The antibody Fv in this study covered a surface of a DUF6916 domain-containing protein from Acidobacteriota, made up largely of strands and loops, with a short stretch of helix to one side. Acidic, polar and hydrophobic side chains lay close together there. All structures and binding outcomes described here came from computation, and none was measured.

Target sequence: MMVASLTHNVFAELVNTKFRVQLDENKTGETELVEVSELLIFPHQEHFSIVFRGPNEMQLGQGMRRFEHDQMGDFDLFIVPIRQDEQGLYYEAVFNRFRGHDQERPVS

Starting Fv: VH: QVQLVESGGGVVQPGRSLRLSCAASGFTSFARLAHWVRQAPGKGLEWVAVILIDGGMTSYIESVKGRFTISRDNSKNTLYLQMNSLRVEDTAVYYCALEFEYFGISSLNWGQGTLVTVSS VL: DVVMTQSPLSLAVTLGQPASISCRSTQSLLSDLGNILLNWFQQRPGQSPRRLIYKVSNRDSGVPDRFSGSESGTDFTLKISRVEAEDVGLYYCMQSFQFPHTFGQGTKVEIK

Predicted structure:
């Protein structure tokens, strides 16, 4: 399975789908992608964030985690727990990307 | 309810500096972006600058790049606009605005504005 | 930069009658999430601006339901179904698709 690009448009299509996260060597947990922010488009950078919800009993700490998704394959994300409610514990990953063009076409 | 109060406006000569402040009070959780927007006398609205509350990324209109710096002090719940090398065309009422997102609902709160007049 | 063009720039309306303001962008404002990032602002005389509508048609809190927004491609419309005296002021469209955010020129609404 080819690893998909970790881009805003790919995640945007996969909101409300399930992502498996590695808990230890032989154990995975299930999360759901519940939020993808709007892409903030700056002249030289792009920014967005995504939020996963996992069960309250899963309790992942901040750190780099291996994710698996049927359409995206395997990839690593740095996640931070940001809130918790009766529905679960929420983890955020943040993406800051330079655009492929460091400057606008000549502003002069 | 969130309240925003701008201050620091005044009359200055070209080439001088001013620092605008925007003090936020009330419930400010979930603020995502902070903006400065200006309006020259008798003219329309012009977006000037933004700062991303988490992460500190900023952006400016071209006419103020290198002269204006948007910043924030979370401990004082205050947004700033440092305006250096002021020009006559910077004369305007300056508004701050906070943009909130909470469970997909967006809101935008504005201050009352502070007047900056740049003249000889 | 994305250019926003409003029409008309001035509009005189009889109290209780409908009003319509148009705005056109030089490019699509459609995000990857399927939202169109077009906003409408109101500025009453002597007051700061307030946002009325975001994402084409979502009214901000406290905005009366006589205000509505729609789109067709890159053409956008703000409608006031029955103009009231408090609706006098300036109206602006603004794109929030990319930075710098840009406003239209404004439309002055008056009661005739």
């Amino acid at each position: 399975m080819m690893v998909a690009s970790l881009t805003h448009n790919v995640f945007a299509e996969l909101v409300n789908t399930k992502f498996r996260v590695q808990l230890d060597e032989n154990k995975t947990g299930e999360t759901e992608l519940v939020e993808v922010s709007e892409l903030l488009i700056f002249p030289h950078q792009e920014h967005f964030s995504i939020v996963f919800r996992g069960p309250n009993e899963m309790q992942l700490g901040q750190g780099m985690r291996r994710f698996e998704h049927d359409q995206m394959g395997d990839f690593d994300l740095f996640i931070v727990p940001i809130r918790q409610d009766e529905q679960g514990l929420y983890y955020e990953a943040v993406f800051n990307r330079f655009r492929g063009h460091d400057q606008e076409r000549p502003v002069s | 309810q969130v309240q925003l109060v701008e201050s620091g406006g005044g009359v200055v000569q070209p080439g001088r500096s001013l620092r605008l402040s925007c003090a936020a009070s009330g419930f400010t959780s979930f603020a995502r972006l902070a903006h400065w927007v200006r309006q020259a006398p008798g003219k329309g609205l012009e977006w000037v600058a933004v700062i991303l509350i988490d992460g500190g990324m900023t952006s400016y209109i071209e006419s103020v790049k290198g002269r204006f710096t948007i910043s924030r002090d979370n401990s004082k719940n205050t947004l700033y606009l440092q305006m250096n090398s002021l020009r006559v065309e910077d004369t305007a009422v300056y508004y701050c605005a906070l943009e909130f997102e909470y469970f997909g609902i967006s809101s935008l709160n504005w201050g009352q504005g502070t007047l900056v007049t740049v003249s000889s | 930069d994305v250019v926003m063009t409003q029409s008309p720039l001035s509009l005189a309306v009889t109290l209780g009658q409908p009003a319509s303001i148009s705005c056109r962008s030089t490019q699509s404002l459609l995000s990857d999430l399927g939202n169109i990032l077009l906003n409408w602002f109101q500025q009453r005389p002597g007051q700061s601006p307030r946002r009325l509508i975001y994402k084409v048609s979502n009214r901000d809190s406290g905005v009366p339901d006589r205000f509505s927004g729609s789109e067709s491609g890159t053409d956008f419309t703000l409608k006031i179904s029955r103009v009231e005296a408090e609706d006098v002021g300036l109206y602006y469209c603004m794109q929030s698709f990319q930075f710098p955010h840009t406003f239209g020129q404004g439309t002055k609404v008056e009661i005739k």

Residues were numbered sequentially along each chain, without an antibody numbering scheme. At the start, light CDR-L1 lay against target H8, N9, A12, V36 and E38, and CDR-L3 against target L40, I41 and F42. Heavy CDR-H1 reached target S37 and L40, and CDR-H2 target F42, Q45 and H47. Each variant was compared with its parent, the best design up to that point.

## Variant 1

Heavy V50->I with light F97->M was predicted to weaken binding. Heavy position 50, in CDR-H2, only grazed target F42 with either side chain. In CDR-L3, light F97 had packed against target I41, whereas methionine merely brushed L39 and I41. Losing the ring's broad surface may have outweighed a new hydrogen bond from heavy Y102 to target R83. Neither mutation was kept.

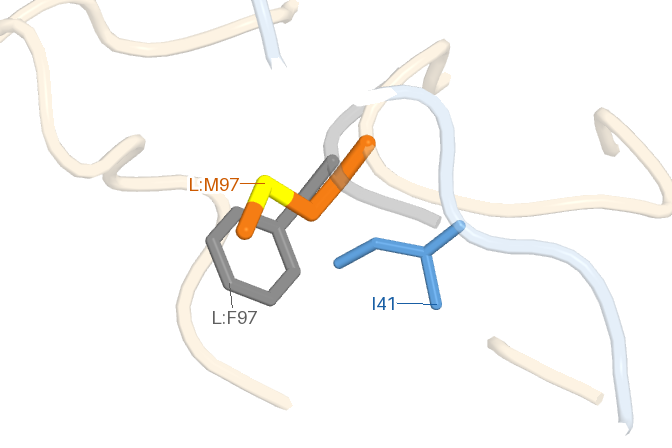
Light F97->M beside target I41, with the old side chain in gray, the new one in orange and the target in blue. Here and below, any dashes link polar atoms that lie close in one sampled model; only those that persist from model to model count as bonds in the text.

## Variant 2

With light I36->T in CDR-L1 and light V56->A in CDR-L2, computed binding went up. Neither position touched the target consistently before or after, so the contacts did not explain the gain. Both mutations passed into the new parent.

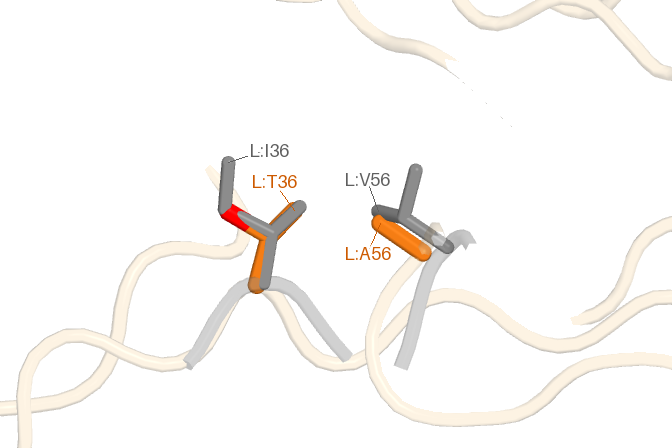
Light I36->T and V56->A, with no target residue near enough to be drawn.

## Variant 3

Heavy T58->R and light F99->I were together predicted to be tolerated, leaving the rank about level. The arginine, in CDR-H2, lost a marginal contact with target F42. Light I99, in CDR-L3, kept the backbone hydrogen bond to target I41 and the packing on F42, but no longer reached L40. New contacts from heavy R32 to target H47, and from heavy E101 to target S37 and E38, may have compensated. The parent was retained.

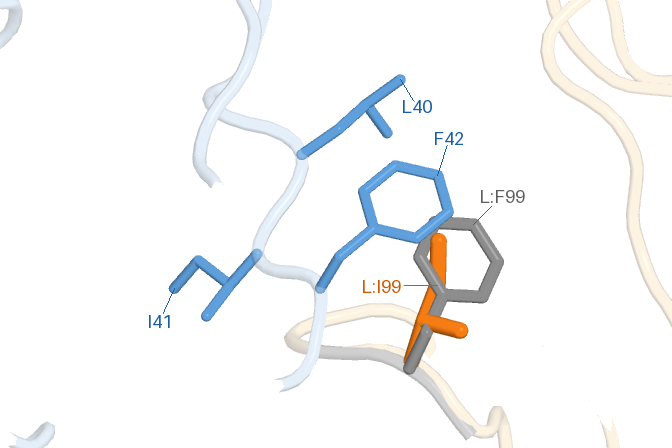
Light F99->I with target L40, I41 and F42.

## Variant 4

The combination of light D32->R and light F97->L ranked worse. In CDR-L1, light D32 had hydrogen-bonded to target H8 and packed on H8 and N9. The longer arginine left this helix for target L39 and a salt bridge with E46. Light L97, like the earlier methionine, made only glancing contact with target I41. Either loss could have been responsible, and both mutations were dropped.

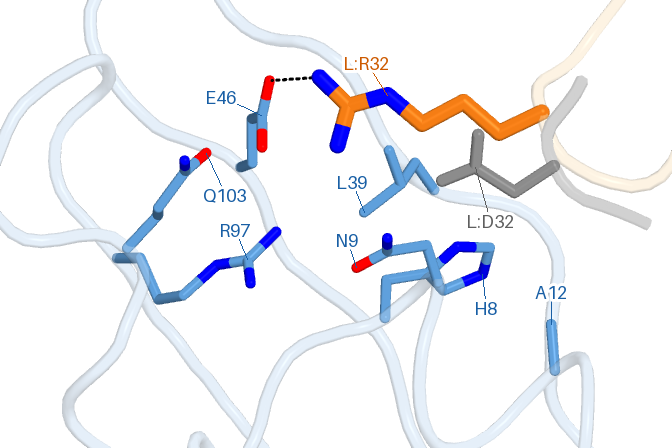
Light D32->R with target H8, N9, L39 and E46.

## Variant 5

Computed binding fell sharply with heavy L52->S, heavy Y102->T, light L30->M and light F99->I. The smaller heavy-chain residues largely gave up the packing of L52 (CDR-H2) on target H47 and of Y102 (CDR-H3) on target R83. Light position 30 made no lasting contact either way. Light I99 again missed target L40, as now did heavy R32, while light D32 lost its hydrogen bond to target H8. Gains at target F42 and N96 apparently could not offset such widespread losses, and the variant was discarded.

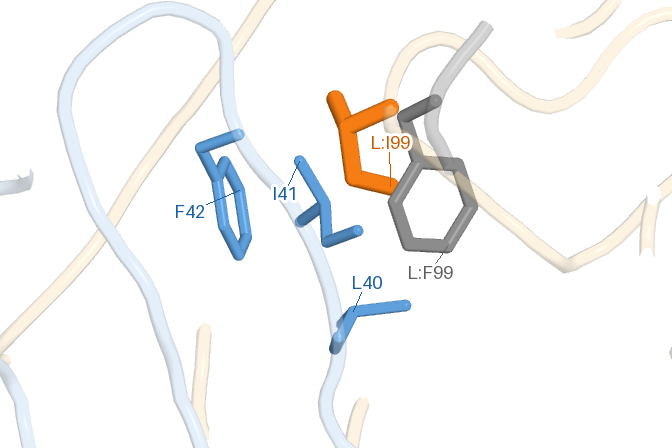
Light F99->I alongside target L40, I41 and F42.

## Variant 6

Heavy Y102->R with light D32->S was predicted to strengthen binding. Where the tyrosine had packed on target R83, the arginine formed salt bridges with target E35 and E92, its positive charge complementing these acidic strand residues. Neighbouring heavy F103 gained packing on target V51. Light S32 packed less than the aspartate but preserved the hydrogen bond to target H8. Charge pairing was the likeliest source of the gain, although neither mutation was tested alone. This variant became the parent.

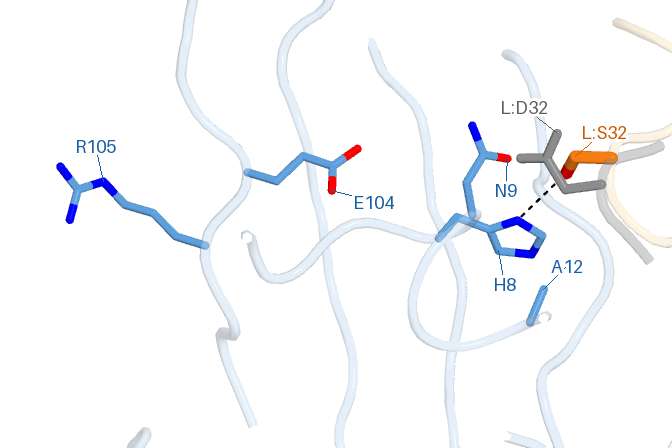
Light D32->S with target H8, N9 and A12.

## Variant 7

Heavy L33->T, E101->L and F103->Q, together with light F97->V, ranked far worse. Heavy F103 had packed on target V51, R83 and Y90 and made a backbone hydrogen bond to E35; glutamine retained only faint contact with E35 and R83. Adjacent heavy R102 lost its salt bridge to target E92. Heavy T33 and light V97 scarcely reached target L40 and I41, respectively, while heavy position 101 remained peripheral. Removing hydrophobic surface at several sites probably accounted for the drop, and the parent stood.

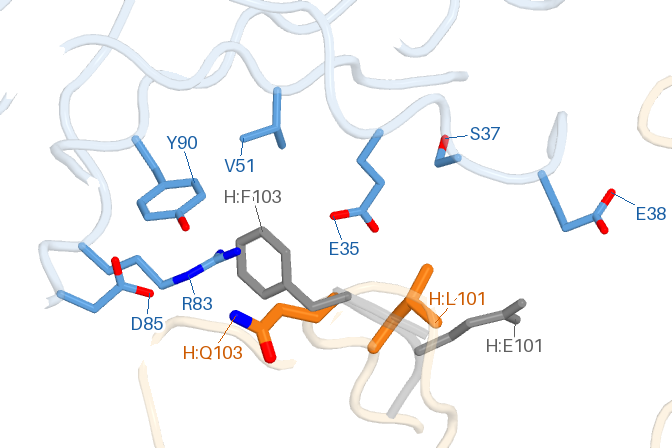
Heavy F103->Q and E101->L with target E35, S37, E38, V51, R83 and Y90.

## Variant 8

Light L33->Y and light N35->Y, both in CDR-L1, were predicted to be severely damaging. Light L33 had nestled among target H8, A12, V36 and E38. Tyrosine hydrogen-bonded to E38 but lost A12 and V36, and light Y35 forfeited the asparagine's hydrogen bond to E38. Light S31, S32 and L37 also lost contacts, suggesting that the added bulk displaced the loop. Heavy E101 gained contact with target E38, at the price of bringing like charges together. Neither tyrosine was retained.

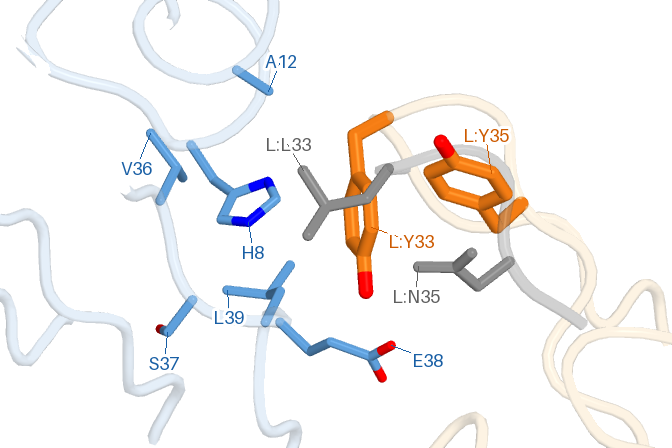
Light L33->Y and N35->Y with target H8, A12, V36 and E38.

## Variant 9

Computed binding went down when heavy F103->R was combined with light S32->N, L33->N and N35->H. Heavy R103 lost the packing on target V51 and Y90 and sat near the like charge of R83, while heavy R102 parted from target E92. Light N32 and H35 preserved the hydrogen bonds to target H8 and E38, respectively. Light N33 bonded to the backbone of target V36 and S37 but stopped packing on H8 and A12. Polar contacts seemed a poor exchange for hydrophobic ones, and the parent was kept.

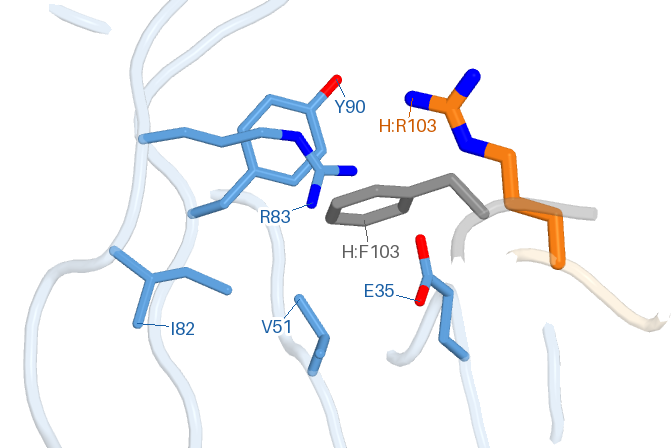
Heavy F103->R with target E35, V51, R83 and Y90.

## Variant 10

Heavy M57->D with light L33->T, K55->Y and F97->M was predicted to weaken binding. Heavy D57, in CDR-H2, still packed on target F42 and Q45, and light position 55 stayed at the fringe of target E38. Light T33 hydrogen-bonded to E38 but gave up target H8, A12 and V36. Light M97, Q98 and F99 all lost their contacts with target I41. These light-chain losses offered the most plausible explanation, and nothing was carried forward.

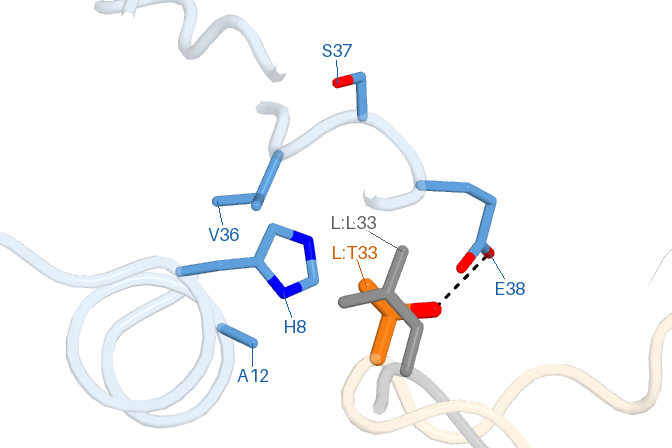
Light L33->T with target H8, A12, V36 and E38.

## Variant 11

Heavy F30->S and heavy M57->L left computed binding essentially unchanged. Heavy position 30, in CDR-H1, had no persistent target contact in either form, and leucine reproduced the methionine's packing on target F42 and Q45, consistent with their similar size and character. The parent was not replaced.

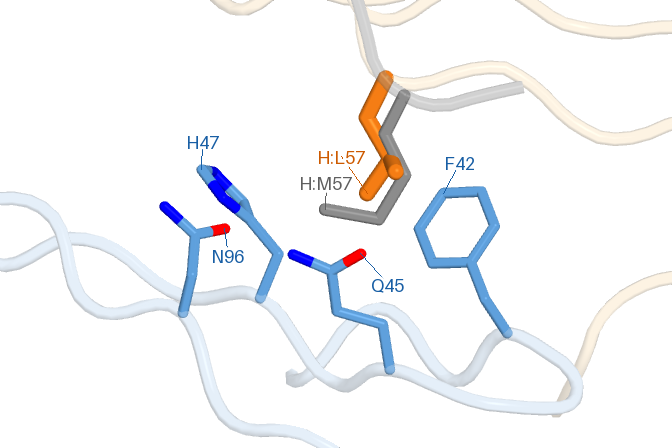
Heavy M57->L with target F42 and Q45.

## Variant 12

Heavy S29->G, M57->G, E99->T and L108->F were jointly predicted to be advantageous. Only position 57 contacted the target, where glycine exchanged packing on F42 and Q45 for a backbone hydrogen bond to Q45. Heavy L52 now packed on target F42, heavy R32 bonded to the backbone of target H47, and heavy R102 to target S49. Packing was lost between heavy S59 and target F42, heavy F103 and target V51, and light F97 and target I41. Glycine may have let CDR-H2 settle closer, but indirect effects of the other mutations could not be excluded. All four entered the new parent.

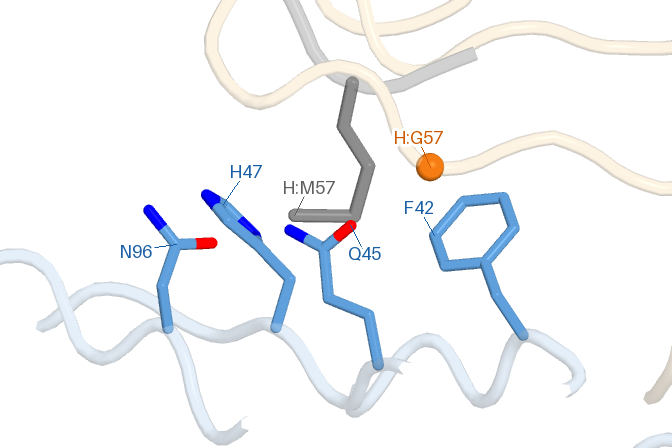
Heavy M57->G with target F42, Q45 and H47.

## Variant 13

The reversion heavy R102->Y, paired with light F99->L, ranked worse. Tyrosine packed on target I82 but surrendered the salt bridges to E35 and E92 and the hydrogen bond to S49. Light L99 held target F42 without reaching L40, and light S32 lost its bond to target H8. Taken with variant 6, this supported a preference for positive charge at heavy position 102. The parent was kept.

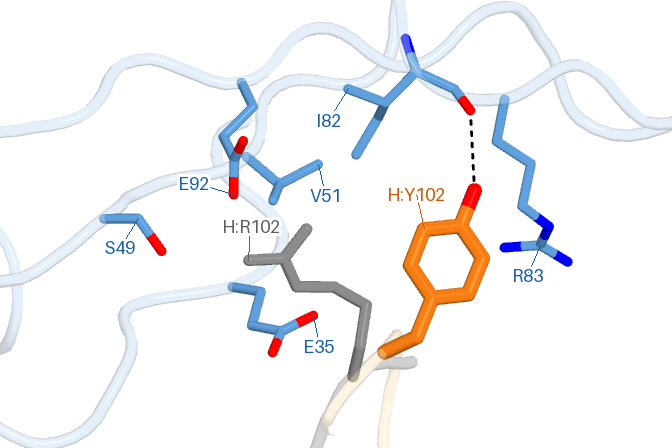
Heavy R102->Y with target E35, S49, I82 and E92.

## Variant 14

Heavy L52->T, T58->S and F103->S with light F99->W brought a large drop in computed binding. Heavy T52 still packed on target F42 and H47, and heavy position 58 remained marginal. Heavy S103 made backbone hydrogen bonds to target E35 and R83 but lost the ring's packing on I82 and R83, while heavy R102 let go of target E35 and S49. The phenylalanine may therefore have helped to position the arginine. Light W99, despite its size, missed target L40. The variant was set aside.

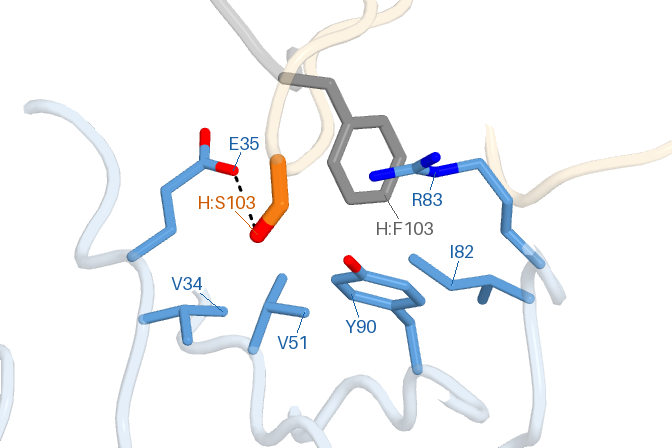
Heavy F103->S with target E35, I82, R83 and Y90.

## Variant 15

Light L33->Y with light F99->V was predicted to weaken binding greatly. This time the tyrosine kept the leucine's contacts and added a hydrogen bond to the backbone of target V36. Light V99 made a backbone hydrogen bond to target I41 but lost L40, and heavy R102 lost its bond to target S49. With packing also gained elsewhere, the contacts did not account for so large a decline. Neither mutation was adopted.

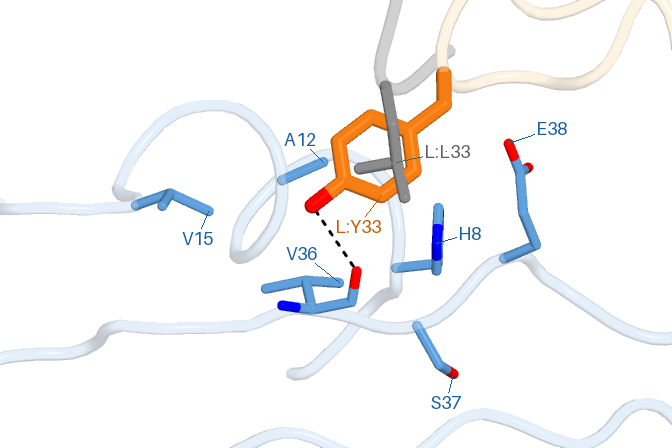
Light L33->Y with target H8, A12, V36, S37 and E38.

## The resulting design

Variant 12 was the best design overall, ranking far above the start with a confidently predicted interface. It carried heavy S29->G, M57->G, E99->T, Y102->R and L108->F, and light D32->S, I36->T and V56->A.

Final Fv: VH: QVQLVESGGGVVQPGRSLRLSCAASGFTGFARLAHWVRQAPGKGLEWVAVILIDGGGTSYIESVKGRFTISRDNSKNTLYLQMNSLRVEDTAVYYCALTFERFGISSFNWGQGTLVTVSS VL: DVVMTQSPLSLAVTLGQPASISCRSTQSLLSSLGNTLLNWFQQRPGQSPRRLIYKASNRDSGVPDRFSGSESGTDFTLKISRVEAEDVGLYYCMQSFQFPHTFGQGTKVEIK

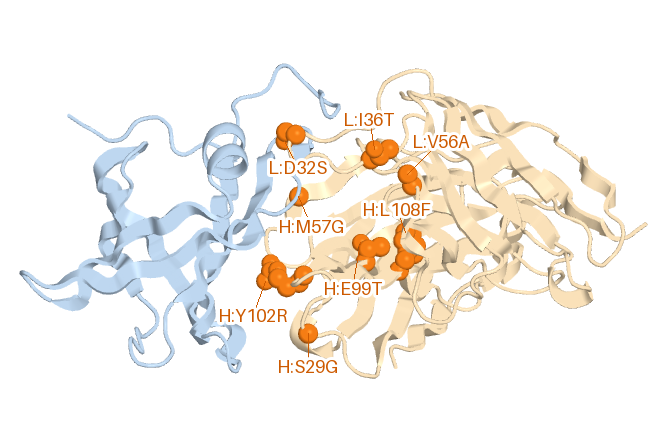
The final complex, with the target in pale blue, the binder in pale orange and side chains that differ from the start as orange spheres.

Because mutations always came in groups, preferences at single positions remained inferences. The predictions favored arginine at heavy 102, facing target E35, E92 and S49, beside phenylalanine at heavy 103, covering target I82, R83 and Y90. Around target L40, F42 and H47, they favored hydrophobic packing from heavy L33, heavy L52 and light F99, with heavy R32 supplying hydrogen bonds and glycine at heavy 57 meeting target Q45. In CDR-L1, they favored leucine at light 33, between the target helix and V36, flanked by small polar residues: light S31 and N35 for target E38, and light S32 for target H8.

The predictions went against polar or charged replacements for heavy F103, tyrosine or small polar residues at light 33, and removal of the charge at heavy 102. Every variant that replaced light F97 also ranked worse, although its packing on target I41 was absent from the final design. Across these variants, an extra hydrogen bond seldom appeared to repay the loss of well-fitted hydrophobic packing.